# Designing a minibinder for a bacterial plasmid stabilization protein

The site on this bacterial plasmid stabilization protein poses a mixed chemical problem. An N-terminal strand offers backbone groups that need hydrogen-bond partners, while the adjoining helices mix greasy leucines and a phenylalanine with charged arginines and glutamates. A binder has to cover the nonpolar surface without stranding the polar groups around it.

Target sequence: MNYWLHPGAQEDLREAAEFYREQGGTTLSRSLLAEFEHSVSLLLQYPGLGAIWRYGKRRLVMRRFRHALIYVVMGDQIRILAVAHHSRRPGYWRGRR

Starting binder, 75 residues: DNSLSYKIDVEKDKNGNIFIGANKYERNGSKIPLFLFFGDDTTKEEIIEAFKEKSKKLPEKERKELLEKLKKALQ

A model of the two together, with the target as the first chain:
Amino acid sequence: MNYWLHPGAQEDLREAAEFYREQGGTTLSRSLLAEFEHSVSLLLQYPGLGAIWRYGKRRLVMRRFRHALIYVVMGDQIRILAVAHHSRRPGYWRGRR
Amino acid sequence: DNSLSYKIDVEKDKNGNIFIGANKYERNGSKIPLFLFFGDDTTKEEIIEAFKEKSKKLPEKERKELLEKLKKALQ
Repeated sequence: MNYWLHPGAQEDLREAAEFYREQGGTTLSRSLLAEFEHSVSLLLQYPGLGAIWRYGKRRLVMRRFRHALIYVVMGDQIRILAVAHHSRRPGYWRGRR
Repeated sequence: DNSLSYKIDVEKDKNGNIFIGANKYERNGSKIPLFLFFGDDTTKEEIIEAFKEKSKKLPEKERKELLEKLKKALQ
């Protein structure tokens, strides 16, 4: 099982790292990135771990942070479409595939 | 064809923070992402050493390319 990271999801992750640096310094940003890497590792083992969500996607909440992974399972691949902050417009990632 | 490629990205923001993103794009996706974030309180030597340690599993060509992008961003 492999994963693919949409360019928009990578940009979401960069923005999240900047956001949490402003909240709690570089240590908090590094914790966010580690939690993301751990969450991807879990999805590679348990593709159905995230709840069924809008527009045919799944959602896995990053409990220590105000972000969720929006993803789809396509055969042997986890496609990470977004790293969505809860305050973003719902479904801003809708057109990502 | 067993070629593996990384999408390699090094970004420096207006506050002097460095974000490094390297994820391997394959026909069937990446296995493990590599992401690093450093604040402006991290020395250039510390950044380079942390990158070298985290990236040691990258193919040597991609690792060298990302290191050169990192050195330019540190200037």

Every structure and binding verdict here comes from computation, and none from experiment. Each design is made from the current lead, the best binder so far, and compared with it. Substitutions always refer to the binder.

Design 1. What does N28Q/K31I/D40V do to two loops and the third strand? Result: The predicted effect is negative, and no reliable binding pose emerges. In the starting binder, Lys31 rests against target Asn2 and Asp40 forms a salt bridge with target Arg21, while Asn28 has no regular partner. Valine cannot make that bridge, but the loss cannot be assigned to any one substitution.

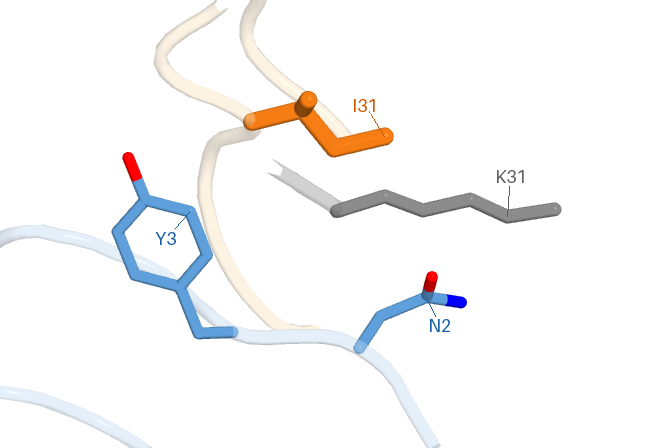
K31I near target Asn2 and Tyr3, overlaid on the earlier pose, with the old side chain gray, the new one orange and target residues blue. Dashes in these pictures mark polar contacts in a single prediction; the discussion ignores those that don't recur across predictions.

Design 2. How does F19R/S30T/P33S fare? Result: The predicted effect is strongly negative, leaving the pose uncertain. The binder's Phe19 had packed against target Arg14 and Leu33, and its Pro33 against target Tyr3, Phe36 and Glu37; Ser30 only grazed the target. Placing an arginine beside Arg14 while trimming nonpolar surface is a plausible cause.

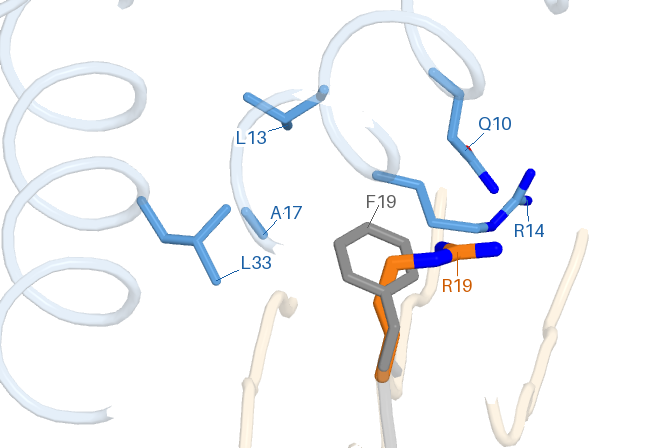
F19R overlaid on the earlier pose, near target Leu13, Arg14 and Leu33.

Design 3. What happens with F19Y/F35N/D40Q? Result: This set has a large negative predicted effect and no dependable pose. The binder's Phe35, on the fourth strand, normally sits among target Leu5, Gln10, Leu13, Leu33 and Phe36. Small, polar asparagine seems a poor fit for that mostly greasy patch, although the changes opposite target Arg14 and Arg21 may also contribute.

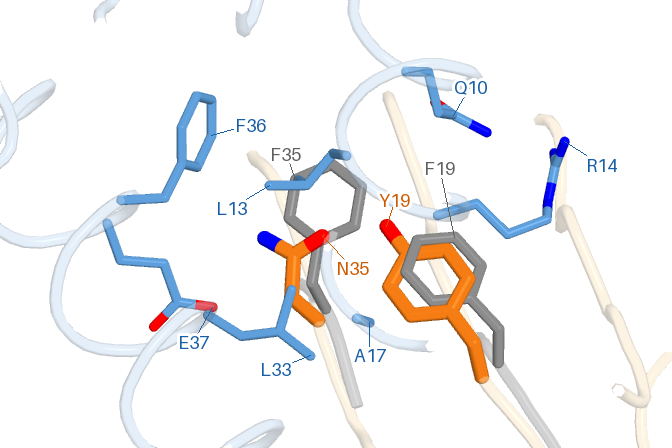
F35N and F19Y overlaid on the earlier pose, with target Leu13, Arg14, Leu33 and Phe36.

Design 4. What about N28Q/G29I/F38N? Result: The predicted effect is heavily negative, and the binder cannot be placed with confidence. None of the original residues does more than brush the target, so contacts do not explain this. Losing a flexible glycine or a bulky phenylalanine might disturb the binder's own fold.

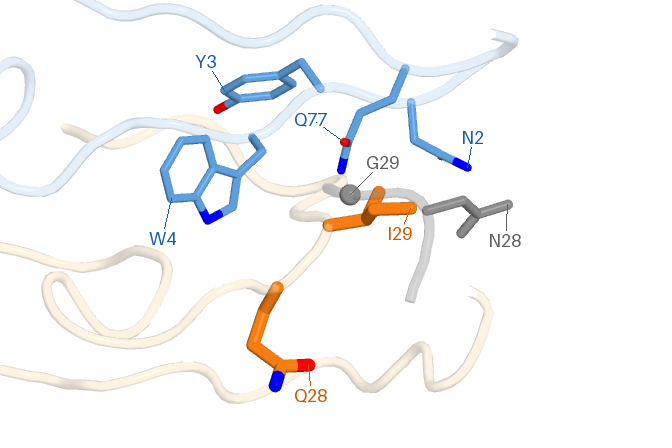
G29I and N28Q beside target Asn2, Tyr3, Trp4 and Gln77.

Design 5. What does E26S do on the second strand? Result: Its predicted effect is positive, and it becomes the current lead. The binder's Glu26 only skimmed target Asn2, and Ser26 lies just as lightly against target Trp4 and Gln77. No firm new contact accounts for the gain, though a small, neutral side chain may be easier to accommodate here.

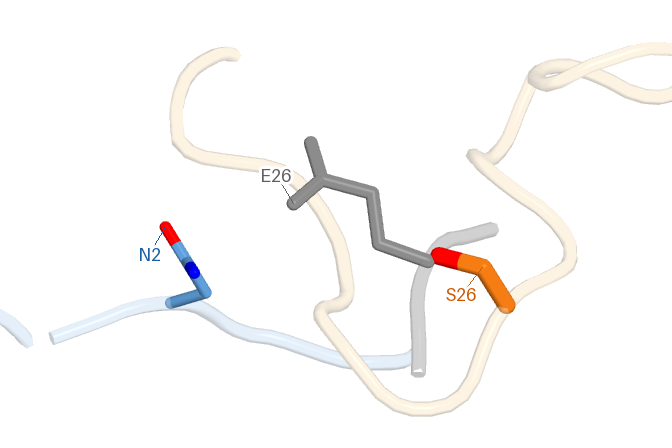
E26S near target Asn2.

Design 6. How does D13S/I32N/F37Y compare? Result: The predicted effect is strongly positive, and all three substitutions carry forward. Ser13 removes a negative charge that sat close to target Glu18. Where Ile32 hardly reached target Tyr3, Asn32 hydrogen-bonds to Asn2 and the Tyr3 backbone, and also pairs with Tyr3 backbone to backbone. Tyr37 keeps the old ring's packing on target Ala17, Glu18, Arg21 and Ser29, reaches Thr26 and hydrogen-bonds to Glu18. The pose shifts, letting the binder's Ser30 pair with the backbone of target Leu5. Less repulsion and better strand pairing could both help, but their shares are unknown.

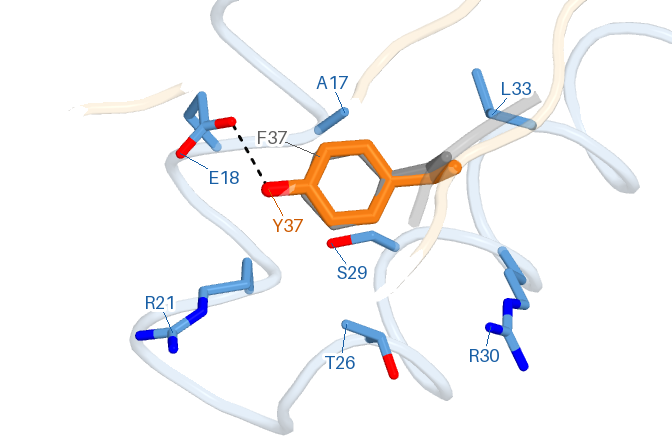
F37Y among target Ala17, Glu18, Arg21, Thr26 and Ser29.

Design 7. What follows from S26L? Result: A sharply negative predicted effect. In the current lead, Ser26 packs against target Trp4, whereas leucine finds no lasting contact. The binder's Asn28 also loses its packing on Trp4, and Phe19 leaves target Ala17 and Leu33. Since serine beats both glutamate and leucine, this position appears to prefer a small side chain.

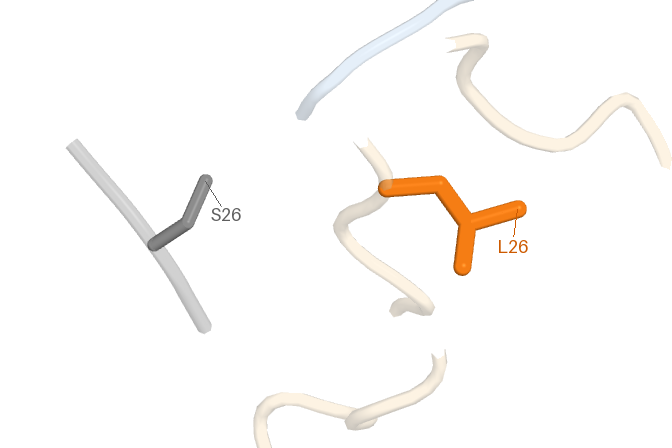
S26L, with the old binder overlaid on the new pose and no target residue near enough to draw.

Design 8. What does P33M/F35I/G39W do in and around the fourth strand? Result: The predicted effect is very negative, with no trustworthy pose. The binder's Pro33 had covered target Tyr3 and Leu5, Phe35 had filled the neighboring leucine patch, and Gly39 had only edged Thr26 and Arg30. The replacements are all hydrophobic, which suggests that shape and backbone geometry matter as well as greasiness.

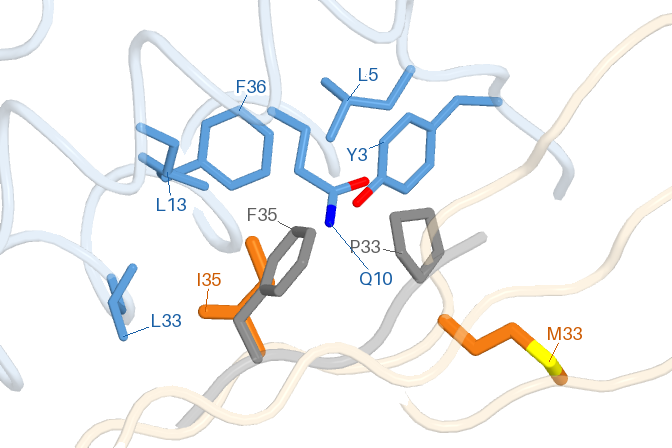
F35I and P33M overlaid on the earlier pose, near target Tyr3, Leu5, Leu13 and Leu33.

Design 9. And S30H/K31D/P33S, along the third strand and the following loop? Result: Here the predicted effect is negative by a wide margin. His30 packs against target Tyr3, Trp4 and Leu5, but its backbone pairs with Tyr3, whereas Ser30 paired with Leu5. Asp31 gives up lysine's packing on target Asn2 and Trp4, and Ser33 trades proline's packing for hydrogen bonds to Tyr3. The new contacts apparently fail to offset the altered pairing and lost packing.

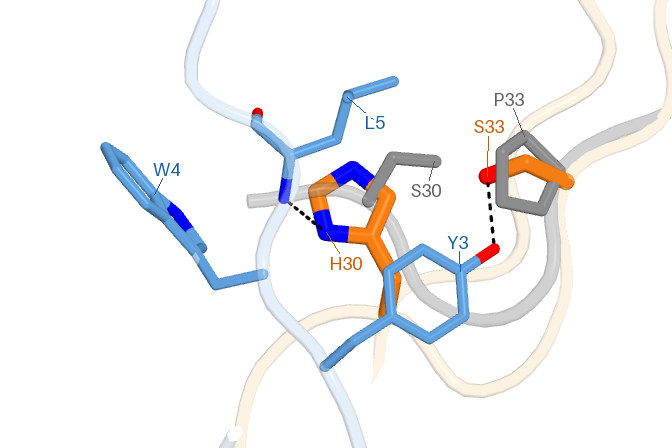
S30H and P33S beside target Tyr3, Trp4 and Leu5, with the old binder overlaid on the new pose.

Design 10. What does D40P do in the loop after the fourth strand? Result: Its predicted effect is severely negative, and the pose becomes unreliable. Asp40 has no persistent target contact in the current lead, so a lost interaction is not an obvious explanation. Proline restricts the backbone and lacks an amide hydrogen, which may distort the loop.

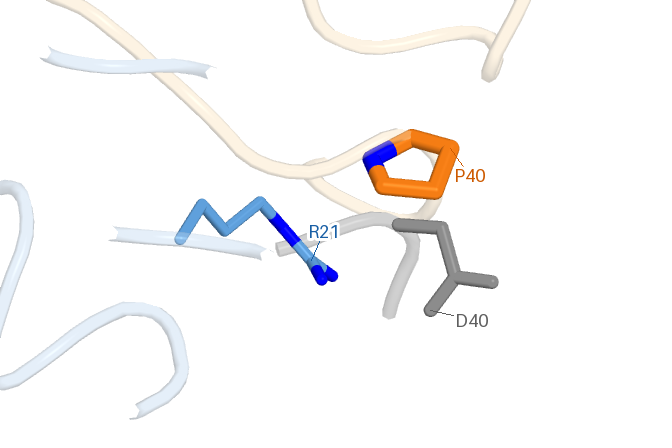
D40P near target Arg21.

Design 11. How does S30K/P33L/Y37F turn out? Result: The combination has a strongly negative predicted effect and yields no convincing pose. It alters the binder residue paired with target Leu5, replaces the proline lying on Tyr3 and Leu5, and removes the hydroxyl that can bond to Glu18. Every design replacing Pro33 so far has fared badly, though always with other substitutions alongside.

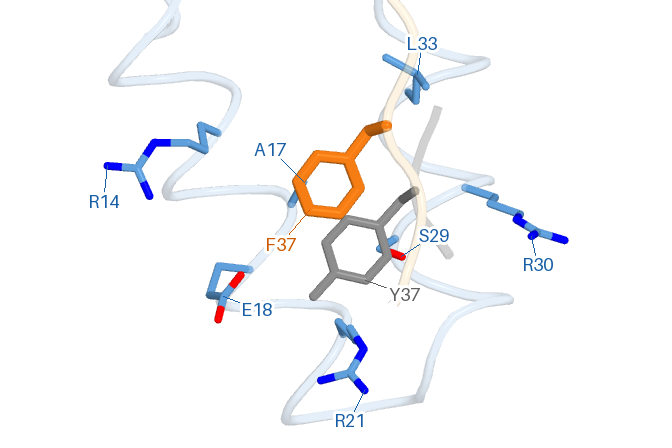
Y37F near target Ala17, Glu18, Arg21 and Ser29.

Design 12. What comes of N15K/N23G/Y37F? Result: The predicted effect is positive, making this the current lead. Asn15 only just reached target Arg21, whereas Lys15 packs against Glu22 and forms a salt bridge with it. Gly23 drops a faint contact with target Gln10, which now hydrogen-bonds to the binder's Asp9 and packs against Tyr25. Phe37 retains tyrosine's packing but loses its bond to target Glu18, which gains binder Asn17 as a partner. The salt bridge is an appealing but untested explanation. The hydroxyl at 37 looks dispensable, pointing suspicion in design 11 toward positions 30 and 33.

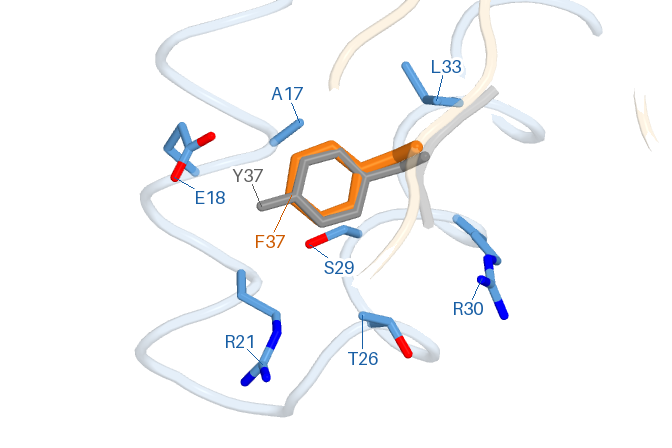
Y37F with target Ala17, Glu18, Arg21, Thr26 and Ser29.

Design 13. What difference does N32L make in the loop after the third strand? Result: The predicted effect is negative. Leucine preserves the backbone pairing and packing with target Tyr3, but loses asparagine's side-chain hydrogen bonds to Asn2 and the Tyr3 backbone. Because the two residues are similar in size, this single substitution suggests that the amide itself is valuable.

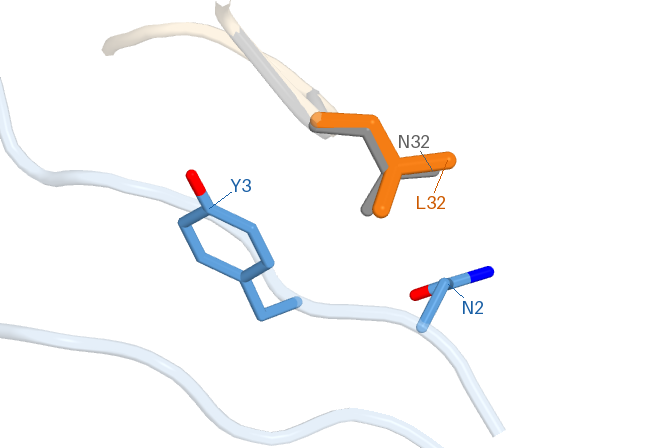
N32L beside target Asn2 and Tyr3.

Design 14. How does E11L/Y25W/K31Q perform across the first three strands? Result: Together they have a negative predicted effect. Leu11 packs on target Arg14 as glutamate did, and Gln31 keeps lysine's contact with Asn2 while adding Trp4. Trp25, however, loses tyrosine's hydrogen bond and packing with target Gln10, and the binder's Phe19 slips off Leu13. Position 25 is a reasonable suspect, though it is not tested alone.

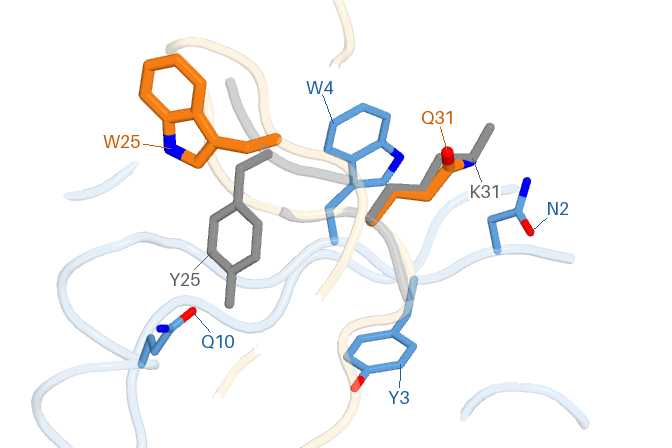
K31Q and Y25W near target Asn2, Tyr3, Trp4 and Gln10.

Design 15. What does F35Y, the addition of one hydroxyl, do? Result: The predicted effect is large and negative. Tyrosine touches the same target residues as phenylalanine and even hydrogen-bonds to Gln10, but the binder's Phe19 loses contact with Leu13. The hydroxyl may be costly to bury in this leucine-rich patch, or may nudge the neighboring ring out of place.

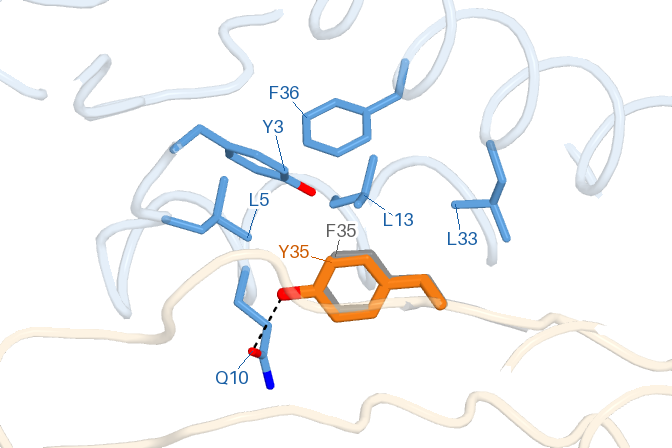
F35Y among target Leu5, Gln10, Leu13, Leu33 and Phe36.

Design 16. What about F19I on the second strand? Result: Its predicted effect is deeply negative. Phenylalanine spans target Leu13 and Arg14, while isoleucine keeps Arg14 and exchanges Leu13 for Glu18. Binder Asn17 loses its bond to Glu18 and Tyr25 its packing on Gln10, and new salt bridges to target Arg14 and Arg21 do not compensate. The shorter, branched side chain probably cannot match the ring's reach.

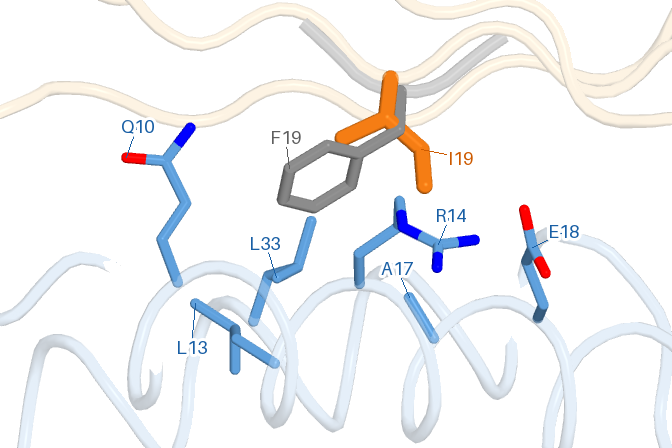
F19I near target Leu13, Arg14 and Glu18.

Design 17. What does K54N do on the binder's helix? Result: The predicted effect is essentially neutral, so the current lead keeps Lys54. Asparagine loses the salt bridge to target Glu37, while binder Asp40 gains one to Arg21. Either the original bridge contributes little or the changes balance out.

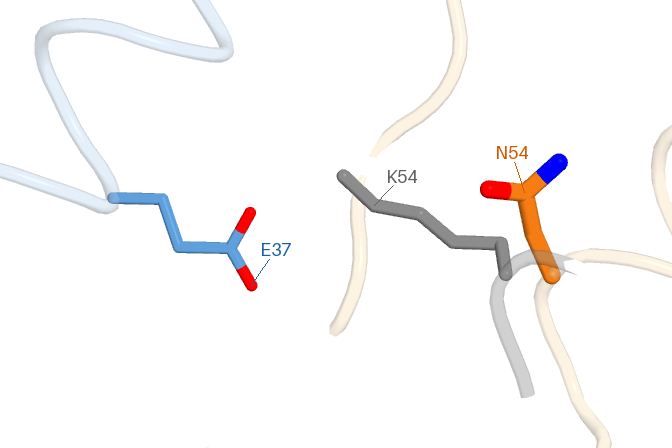
K54N near target Glu37.

Design 18. How does S30R/F37I/G39A fare? Result: The predicted effect comes out negative. Arg30 retains the backbone pairing with target Leu5 and adds a hydrogen bond to Gln10, while Ala39, like glycine, hardly engages the target. Ile37 keeps most of the ring's partners but swaps target Thr26 for Leu33. Meanwhile binder Phe19 loses target Leu13, and Phe35 loses Phe36. Looser aromatic packing may be responsible, though no substitution is isolated.

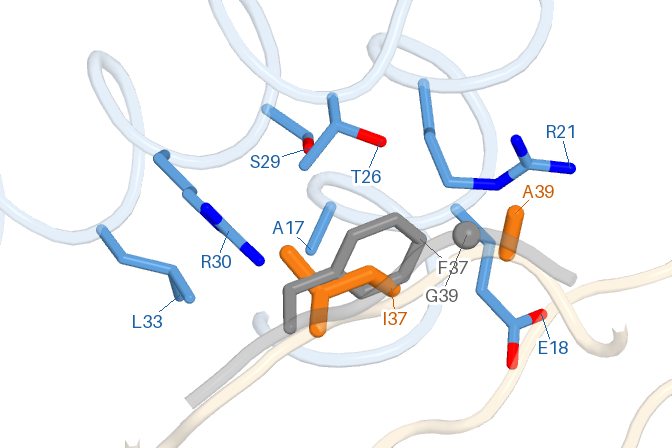
F37I and G39A with target Ala17, Arg21, Thr26 and Leu33.

The overall best is design 12, which differs from the start by D13S/N15K/N23G/E26S/I32N, with position 37 back at phenylalanine. It has a confidently modelled interface and is predicted to bind far better than the starting binder.

Final sequence: DNSLSYKIDVEKSKKGNIFIGAGKYSRNGSKNPLFLFFGDDTTKEEIIEAFKEKSKKLPEKERKELLEKLKKALQ

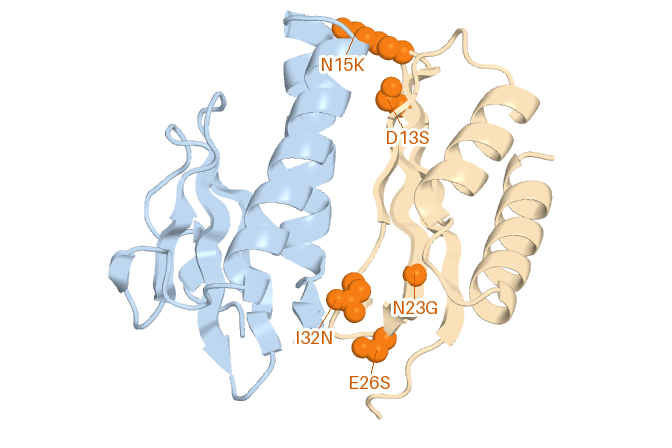
The whole final complex, with the target pale blue, the binder pale orange and side chains that differ from the start as orange spheres.

So what does this target want? The predictions favor a core of aromatic rings on the binder: Phe35 on the patch formed by target Leu5, Leu13, Leu33 and Phe36, Phe19 across target Leu13 and Arg14, and phenylalanine or tyrosine at 37 against target Ala17, Glu18 and Arg21. Along the target's N-terminal strand, they favor backbone pairing through binder positions 30 and 32, an asparagine amide at 32 and a small serine at 26. Pro33 and Tyr25 look worth keeping, on evidence from combined substitutions only.

At the rim, the favored designs remove the acid at binder position 13, near target Glu18, and place Lys15 opposite target Glu22, although neither change is tested alone. The bridge from Lys54 appears optional. The predictions argue against a hydroxyl at 35, isoleucine at 19, leucine at 26 or 32, and proline at 40, and they give little reason to trade good packing for an extra hydrogen bond.